Shaping a minibinder for a Streptomyces recombinase domain

The surface this binder covers has three main parts: a helix with small, nonpolar side chains, a beta strand with backbone groups available for hydrogen bonding, and a charged loop. A second helix adds polar contacts at the border. The target is a resolvase/invertase-type recombinase catalytic domain-containing protein from Streptomyces, and the sequence shown may be just one domain of it.

Target sequence: MLRRAQLETVLRRESGEKRIALYVLVGSREDPAPRLAAAQALATRLGWTVTDRTFDATGPTAPATRPQLARLLAAARRREIHGILAASRLDISNDDKEYEAMLEHVRTLGAGLALAREENVL

The binder is a 69-residue miniprotein that meets this surface mainly with its third strand and its helix.

Starting binder sequence: SNRRFRVELTAERDGGDLVVRLAGRDLDDPETDEKPPLKFTFRAPADDPARVIAYAVRFFLYELIALAQ

A model of the two together, with the target as the first chain:
């Protein structure tokens, strides 16, 4: 299955500097800082450079409607970042169709996607 | 812990977003003047700027404390 693991491999494959954006999805007034910190810790351990740290506070709406996620995808299209590190799959989507569509979108941009928590851990 | 930090923050609007830039130093590190400061940029929708700033500062303090360990 081409899935997130293959997109993570894009980020690990080369030895050069990797520019990564951190992304978290929260509900209204939920504090994103702990989950952003967990994502930052992984990026630091892997030697990735974090150039953007952001969140959407929309709750679990369709990924296509999220302003900060859209901004990060545009940055990936412009080669300003090599990939997105989300705190978990749930920060992208709990819906399989939406999640697979996002993986395919990131793949077509030539960018990577990594998760700080495994896809099967909620 | 009795660690002292110096933190500088700027916040500016960029369209509908707030961009928060933070720079920090550990004042109790004897080599602090020989190292670059920790610098982070945080961006989020600007509809509640005080909340965005509070989140950015909390995140940044986590990172400063982690580096002091």
């Amino acid at each position: 299955m081409l899935r997130r693991a293959q997109l993570e491999t894009v980020l690990r494959r080369e030895s050069g500097e990797k520019r990564i954006a951190l992304y978290v999805l929260v509900g209204s007034r939920e504090d994103p800082a702990p989950r952003l910190a967990a994502a930052q810790a992984l990026a630091t351990r892997l030697g990735w450079t974090v150039t953007d740290r952001t969140f959407d506070a929309t709750g679990p709406t369709a990924p296509a409607t999220r302003p900060q996620l859209a901004r990060l995808l545009a940055a990936a299209r412009r080669r300003e970042i090599h990939g997105i590190l989300a705190a978990s799959r749930l920060d992208i989507s709990n819906d399989d169709k939406e999640y697979e569509a996002m993986l395919e979108h990131v793949r077509t941009l030539g960018a990577g996607l990594a998760l700080a928590r495994e896809e099967n851990v909620l | 812990s009795n660690r002292r930090f110096r933190v500088e923050l700027t916040a500016e609007r960029d369209g509908g977003d707030l961009v928060v830039r933070l720079a920090g130093r550990d004042l109790d590190d004897p080599e602090t003047d020989e190292k670059p400061p920790l610098k982070f940029t945080f961006r989020a929708p600007a509809d509640d700027p005080a909340r965005v700033i509070a989140y950015a500062v909390r995140f940044f303090l986590y990172e400063l404390i982690a580096l002091a360990q």

All structures and shifts in binding described here come from computer predictions, with no laboratory measurements behind them. Each variant is built from and compared with the parent sequence, the best design up to that point. Changes are always in the binder.

1. The first change is Y to R at position 55, in the binder's helix. The tyrosine hydrogen bonds to the backbone of target E30 and rests against D31, P32 and F55. Predicted affinity decreases. The variant cannot be placed reliably on the target, perhaps because a flexible, charged chain is a poor substitute for a flat ring beside proline and phenylalanine.

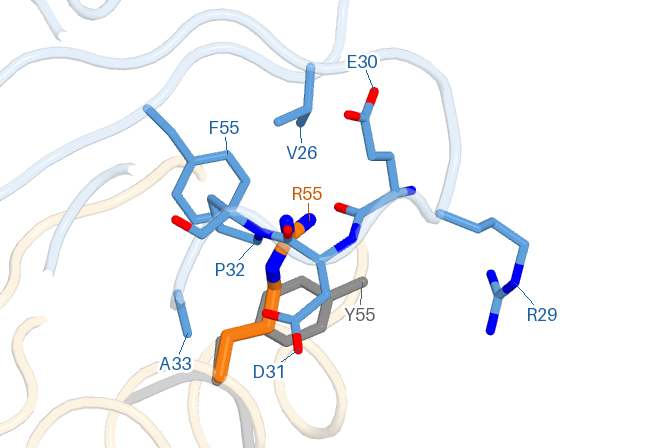
Y to R at position 55, overlaid on the parent's pose near target E30, P32 and F55, with the old side chain gray, the new one orange and target residues blue. Each close-up shows one of several predicted models, with close polar atoms joined by dashes; the discussion ignores those that don't recur across predictions.

2. Y to Q at position 55 replaces the same loop-binding tyrosine with a neutral amide. This is expected to reduce affinity, and no dependable binding geometry emerges. Glutamine can form hydrogen bonds, so that ability alone seems insufficient here.

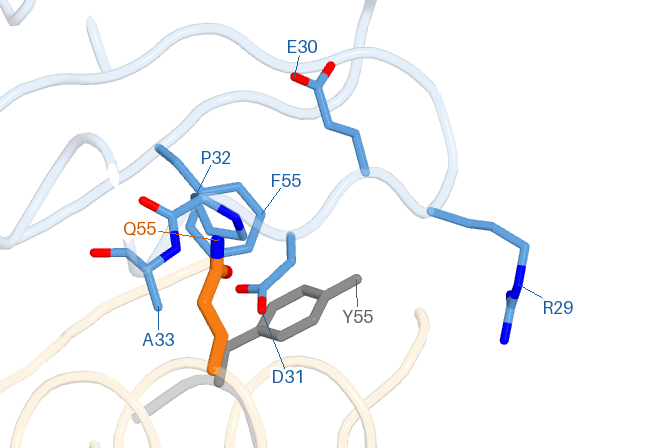
Y to Q at position 55, overlaid on the parent's pose near target E30, P32 and F55.

3. Two helix changes come together: Y to I at position 62 and L to A at position 67. The tyrosine lies across target A33, P34 and A37, while the leucine has no consistent target contact. Predicted affinity increases greatly, and this becomes the parent sequence. Binder I62 touches only target A37, position 67 stays out of contact, and the backbone of binder T41 gains a hydrogen bond to target R53. Less bulk may let the binder settle closer, though neither change can be credited alone.

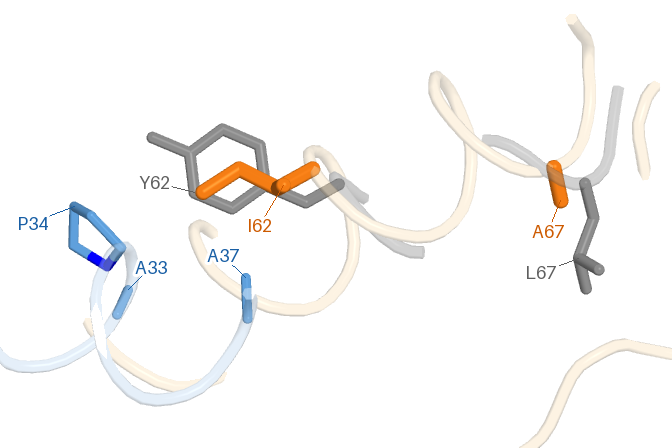
Y to I at position 62 and L to A at position 67, with target A33, P34 and A37.

4. This variant combines F to L at position 42, in the third strand, with I to A at position 62. The phenylalanine contacts target L36 and R53, and the isoleucine meets A37. The pair is predicted to be strongly deleterious, leaving the binder's placement uncertain. Trimming both side chains may remove too much nonpolar surface.

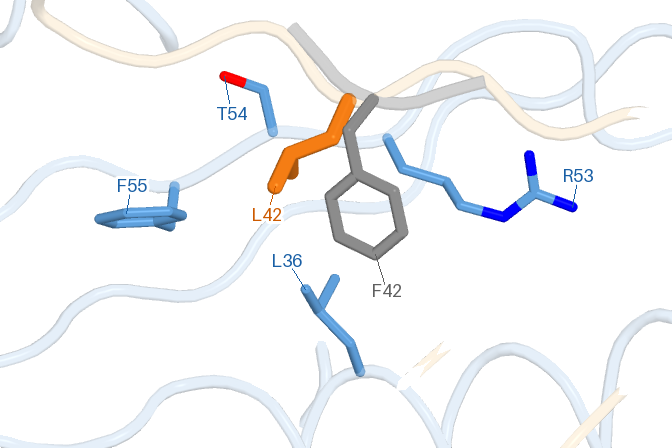
F to L at position 42, with target L36, R53 and F55.

5. P to D at position 45 alters a third-strand residue that leans on target Q68. The change is expected to enhance affinity and is carried forward. The aspartate only grazes target P67 and Q68, so its contacts do not explain the gain.

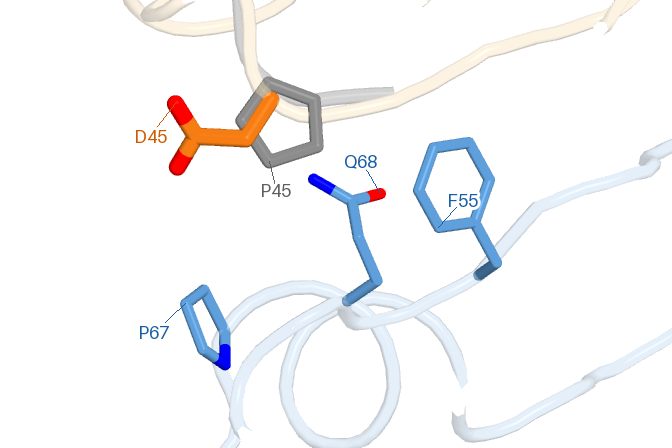
P to D at position 45, with target F55, P67 and Q68.

6. Next come F to Q at position 40, in the third strand, and R to Y at position 51, in the helix. The phenylalanine sits against target Q40 and R53, and the arginine against target R29, despite their shared positive charge. Predicted affinity decreases sharply. With no trustworthy model of the complex and two changes at once, the cause is unresolved.

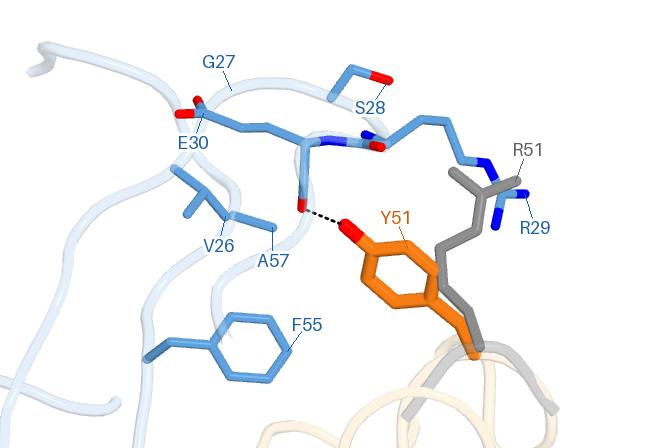
R to Y at position 51, with target S28, R29 and E30.

7. R to A at position 51, on its own, removes the positive side chain beside target R29. This is expected to reduce affinity greatly, and the binder finds no well-defined position. The arginine's packing against the loop, or its role in the binder's own structure, may outweigh any charge repulsion.

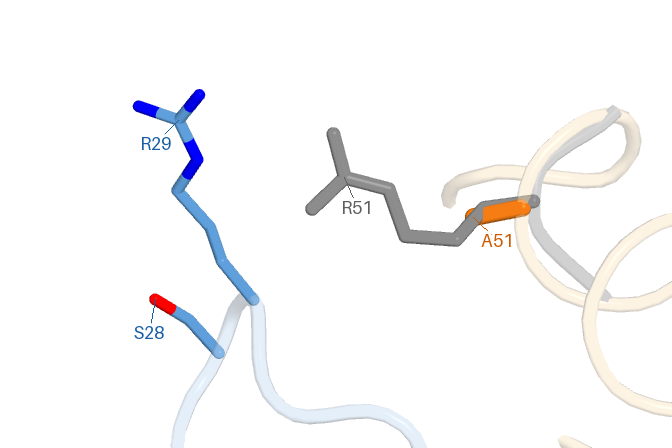
R to A at position 51, overlaid on the parent's pose near target S28 and R29.

8. F to A at position 40 takes away the ring that touches target Q40 and R53. The change is predicted to be beneficial and joins the parent sequence. Alanine still contacts target R53, and binder T41 gains a backbone-to-backbone hydrogen bond with that residue. A small side chain plausibly lets the two strands approach more closely.

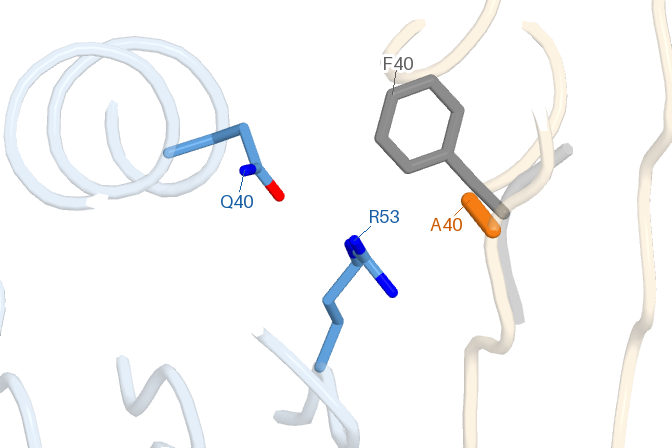
F to A at position 40, with target Q40 and R53.

9. In the helix, F to S at position 59 is paired with E to L at position 63. The phenylalanine spans target A33, L36, A37, Q40 and R53, and the glutamate touches Q40. Predicted affinity decreases. Leucine keeps the contact with target Q40, but serine reaches only A33, and hydrogen bonds from binder T41 and Y55 disappear. Losing the central ring is the likelier cause, although this variant does not isolate it.

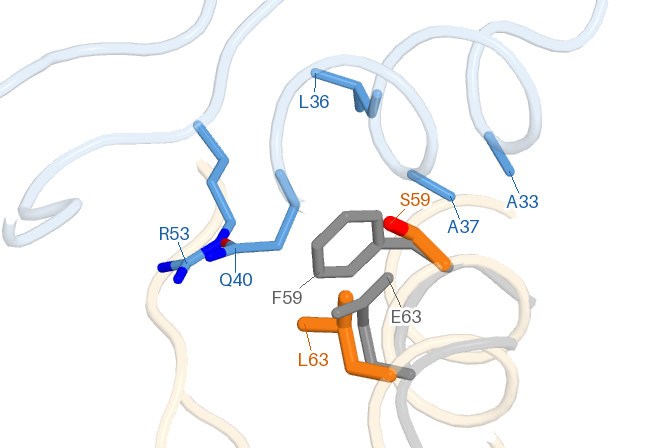
F to S at position 59 and E to L at position 63, with target A33, L36, A37, Q40 and R53.

10. Y to N at position 55 shortens the residue that bonds to the backbone of target E30 and covers D31, P32 and F55. The result is predicted to be deleterious. Asparagine retains only target P32, while binder R51 leaves target R29 for hydrogen bonds to the backbone of G27 and E30. These apparently cannot make up for tyrosine's reach and broad face.

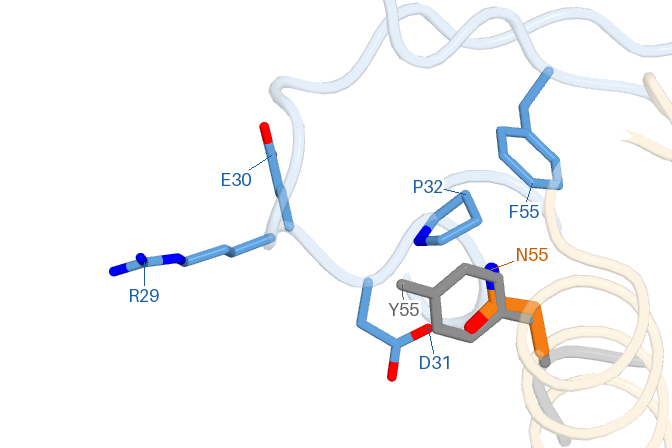
Y to N at position 55, with target E30, D31, P32 and F55.

11. Here F to L at position 42 comes with E to V at position 63. The phenylalanine contacts target L36, R53 and F55, and the glutamate contacts Q40. Predicted affinity increases, and both changes are kept. Leucine touches only target R53, valine stays against Q40, and binder T41 loses its backbone-to-backbone bond with target R53. The contacts offer no clear explanation, though valine may be easier to bury than a charged glutamate.

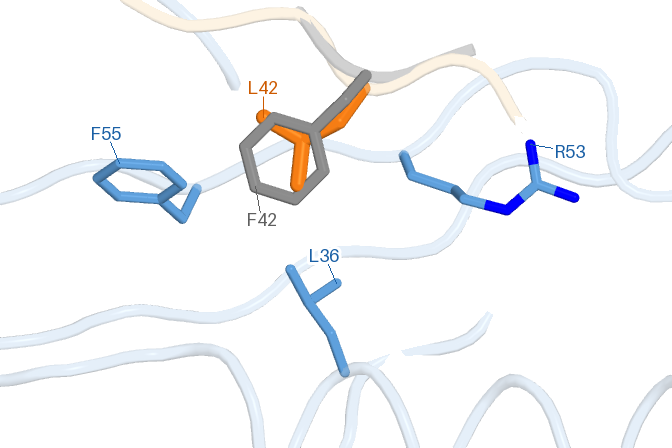
F to L at position 42, with target L36, R53 and F55.

12. A to D at position 40 accompanies R to N at position 58, in the helix. The alanine touches target R53, while the arginine forms a salt bridge with target D31 and rests on A33. Together they are expected to reduce affinity severely, and the modelled complex is unreliable. Aspartate might seem a natural partner for target R53, but burying its charge could be costly, and it generally suits strands poorly. The pair alone cannot show which change is responsible.

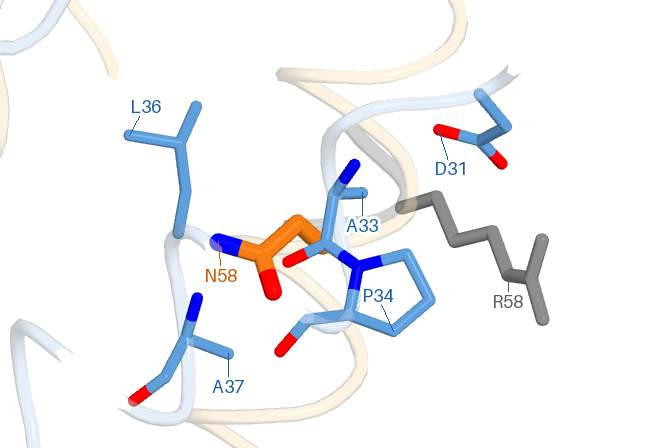
R to N at position 58, overlaid on the parent's pose near target D31 and A33.

13. R to A at position 43 changes a third-strand residue that makes backbone hydrogen bonds with target R53 and T54 and lies against the like-charged R71. Predicted affinity decreases steeply. Alanine merely brushes target Q68, and those bonds are gone, although binder L42 gains contact with target F55 and binder Y55 bonds to the backbone of target R29. The long side chain may help hold the strand where its backbone can pair.

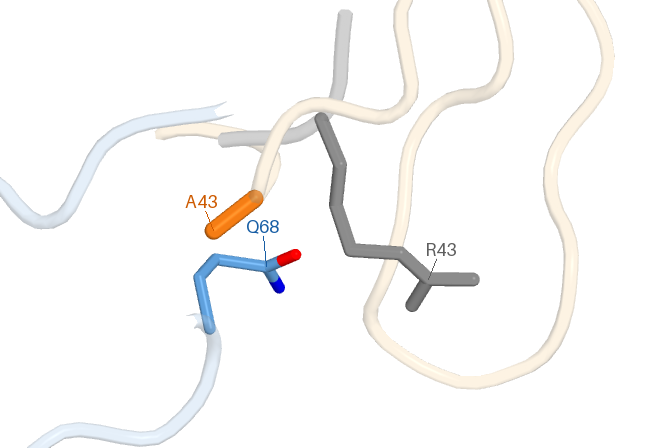
R to A at position 43, with the parent binder overlaid on the new pose near target Q68.

14. R to N at position 58 now appears alone, replacing the salt-bridge partner of target D31. It is predicted to be neutral, and the parent sequence stays. Asparagine hydrogen bonds to target D31 and still touches A33, which binder I62 now reaches too. A neutral polar partner seems sufficient, which points to the aspartate at position 40 as the main problem in variant 12.

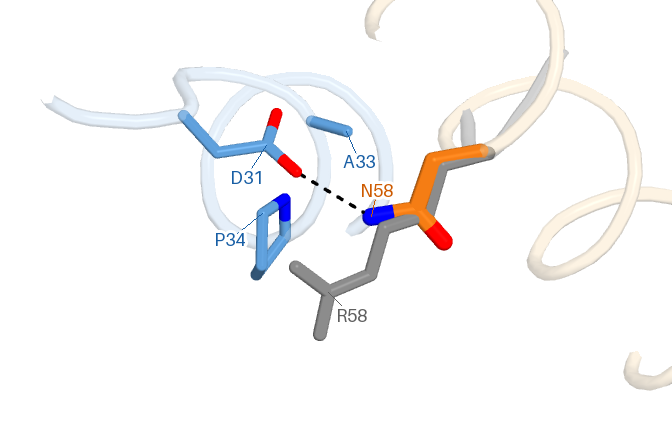
R to N at position 58, with target D31, A33 and P34.

15. I to A at position 62 and V to E at position 63 alter neighbors that rest on target A37 and Q40, respectively. This combination is predicted to be highly deleterious. The binder shifts, both new residues scarcely reach their partners, and binder A40 and R51 lose contact with target R53 and R29. This end of the helix probably needs some nonpolar bulk to stay seated.

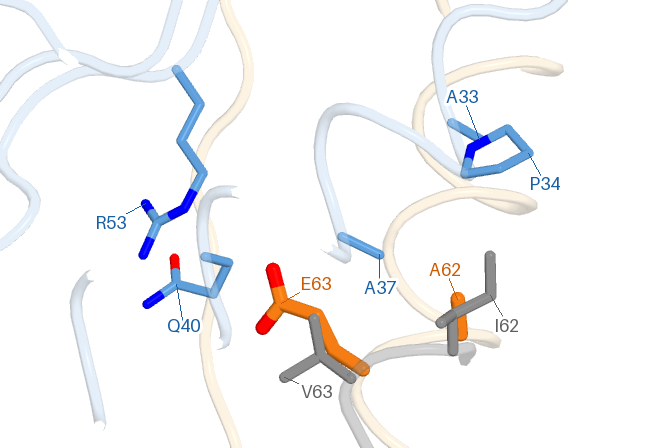
I to A at position 62 and V to E at position 63, with target A37, Q40 and R53.

16. D to T at position 45 is combined with I to M at position 62. The aspartate skims target Q68, and the isoleucine contacts A37. Predicted affinity is about the same, so neither is kept. Threonine hydrogen bonds to target Q68, and methionine covers A33, P34 and A37. The cost of ordering a flexible side chain may offset the added contacts.

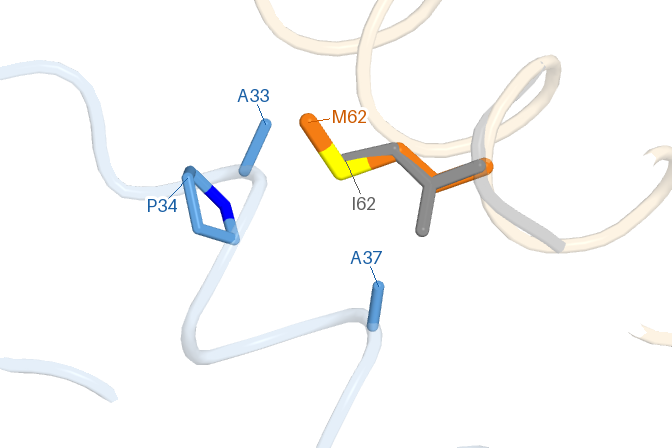
I to M at position 62, with target A33, P34 and A37.

17. N to D at position 2, in a loop, and V to I at position 57, in the helix, change residues with no lasting target contact. The pair is predicted to be neutral and is left behind. Neither new residue engages the target, which probably explains the indifference.

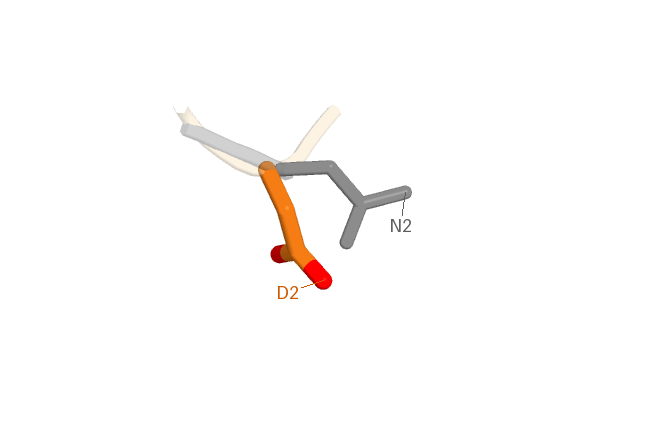
N to D at position 2, with no target residue near enough to draw.

18. T to Q at position 41 changes a strand residue whose backbone hydrogen bonds to target R53. Affinity is expected to hold steady, and the parent sequence keeps threonine. The bond persists, presumably because glutamine offers the same backbone group.

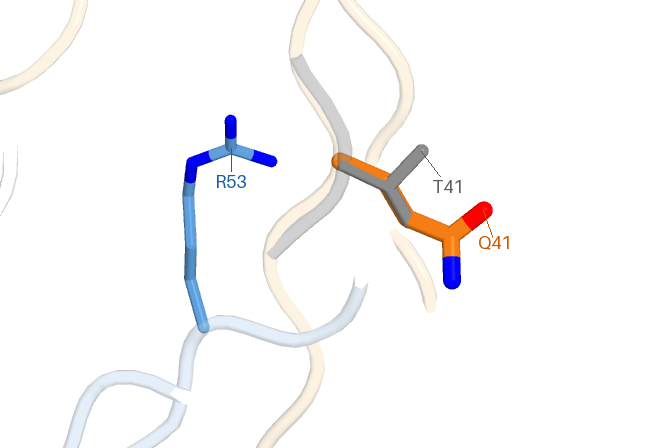
T to Q at position 41, with target R53.

19. F to Y at position 59 adds a hydroxyl to the ring lying among target A33, L36, A37, Q40 and R53. Predicted affinity is essentially unchanged, and phenylalanine stays. Tyrosine preserves the packing and adds hydrogen bonds to target Q40 and R53, which may simply replace bonds to water.

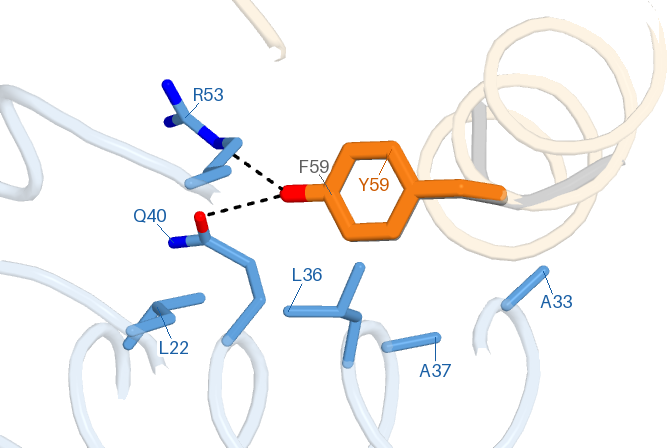
F to Y at position 59, with target A33, L36, A37, Q40 and R53.

The best design overall is variant 11, with a confidently modelled interface and far better predicted binding than the start. It carries A40, L42, D45, I62, V63 and A67.

Final binder sequence: SNRRFRVELTAERDGGDLVVRLAGRDLDDPETDEKPPLKATLRADADDPARVIAYAVRFFLIVLIAAAQ

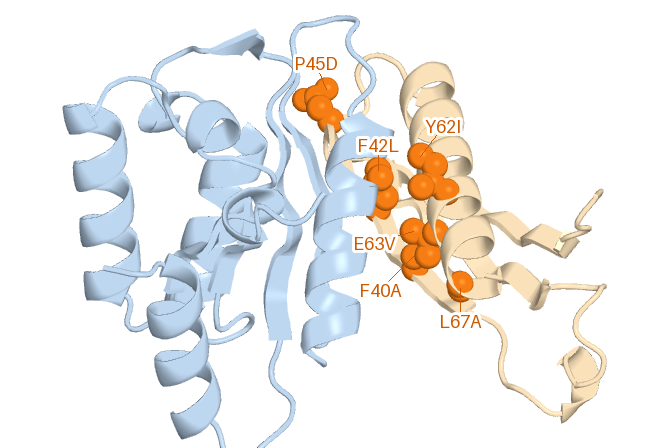
The final complex, with the target pale blue, the binder pale orange and side chains that differ from the start as orange spheres.

Along the target's strand, the predictions favor backbone hydrogen bonds from binder positions 41 and 43, with a small alanine at 40 and arginine retained at 43. Leucine serves at 42, and aspartate is preferred to proline at 45. Binder D17 and A44 also contact the target, but are never varied.

On the binder's helix, the predictions favor R51 and Y55 against the target's loop, arginine or asparagine at 58 facing target D31, and an aromatic ring at 59. Medium-sized nonpolar residues at 62 and 63 appear to suit the target's helix, though that evidence comes from paired changes. The choices to avoid are alanine at 43 or 51, replacing Y55 with a polar side chain that lacks a ring, and probably aspartate at 40, serine at 59 or alanine at 62. On this surface, removing a like-charge neighbor can cost predicted affinity, and adding a hydrogen bond need not improve it.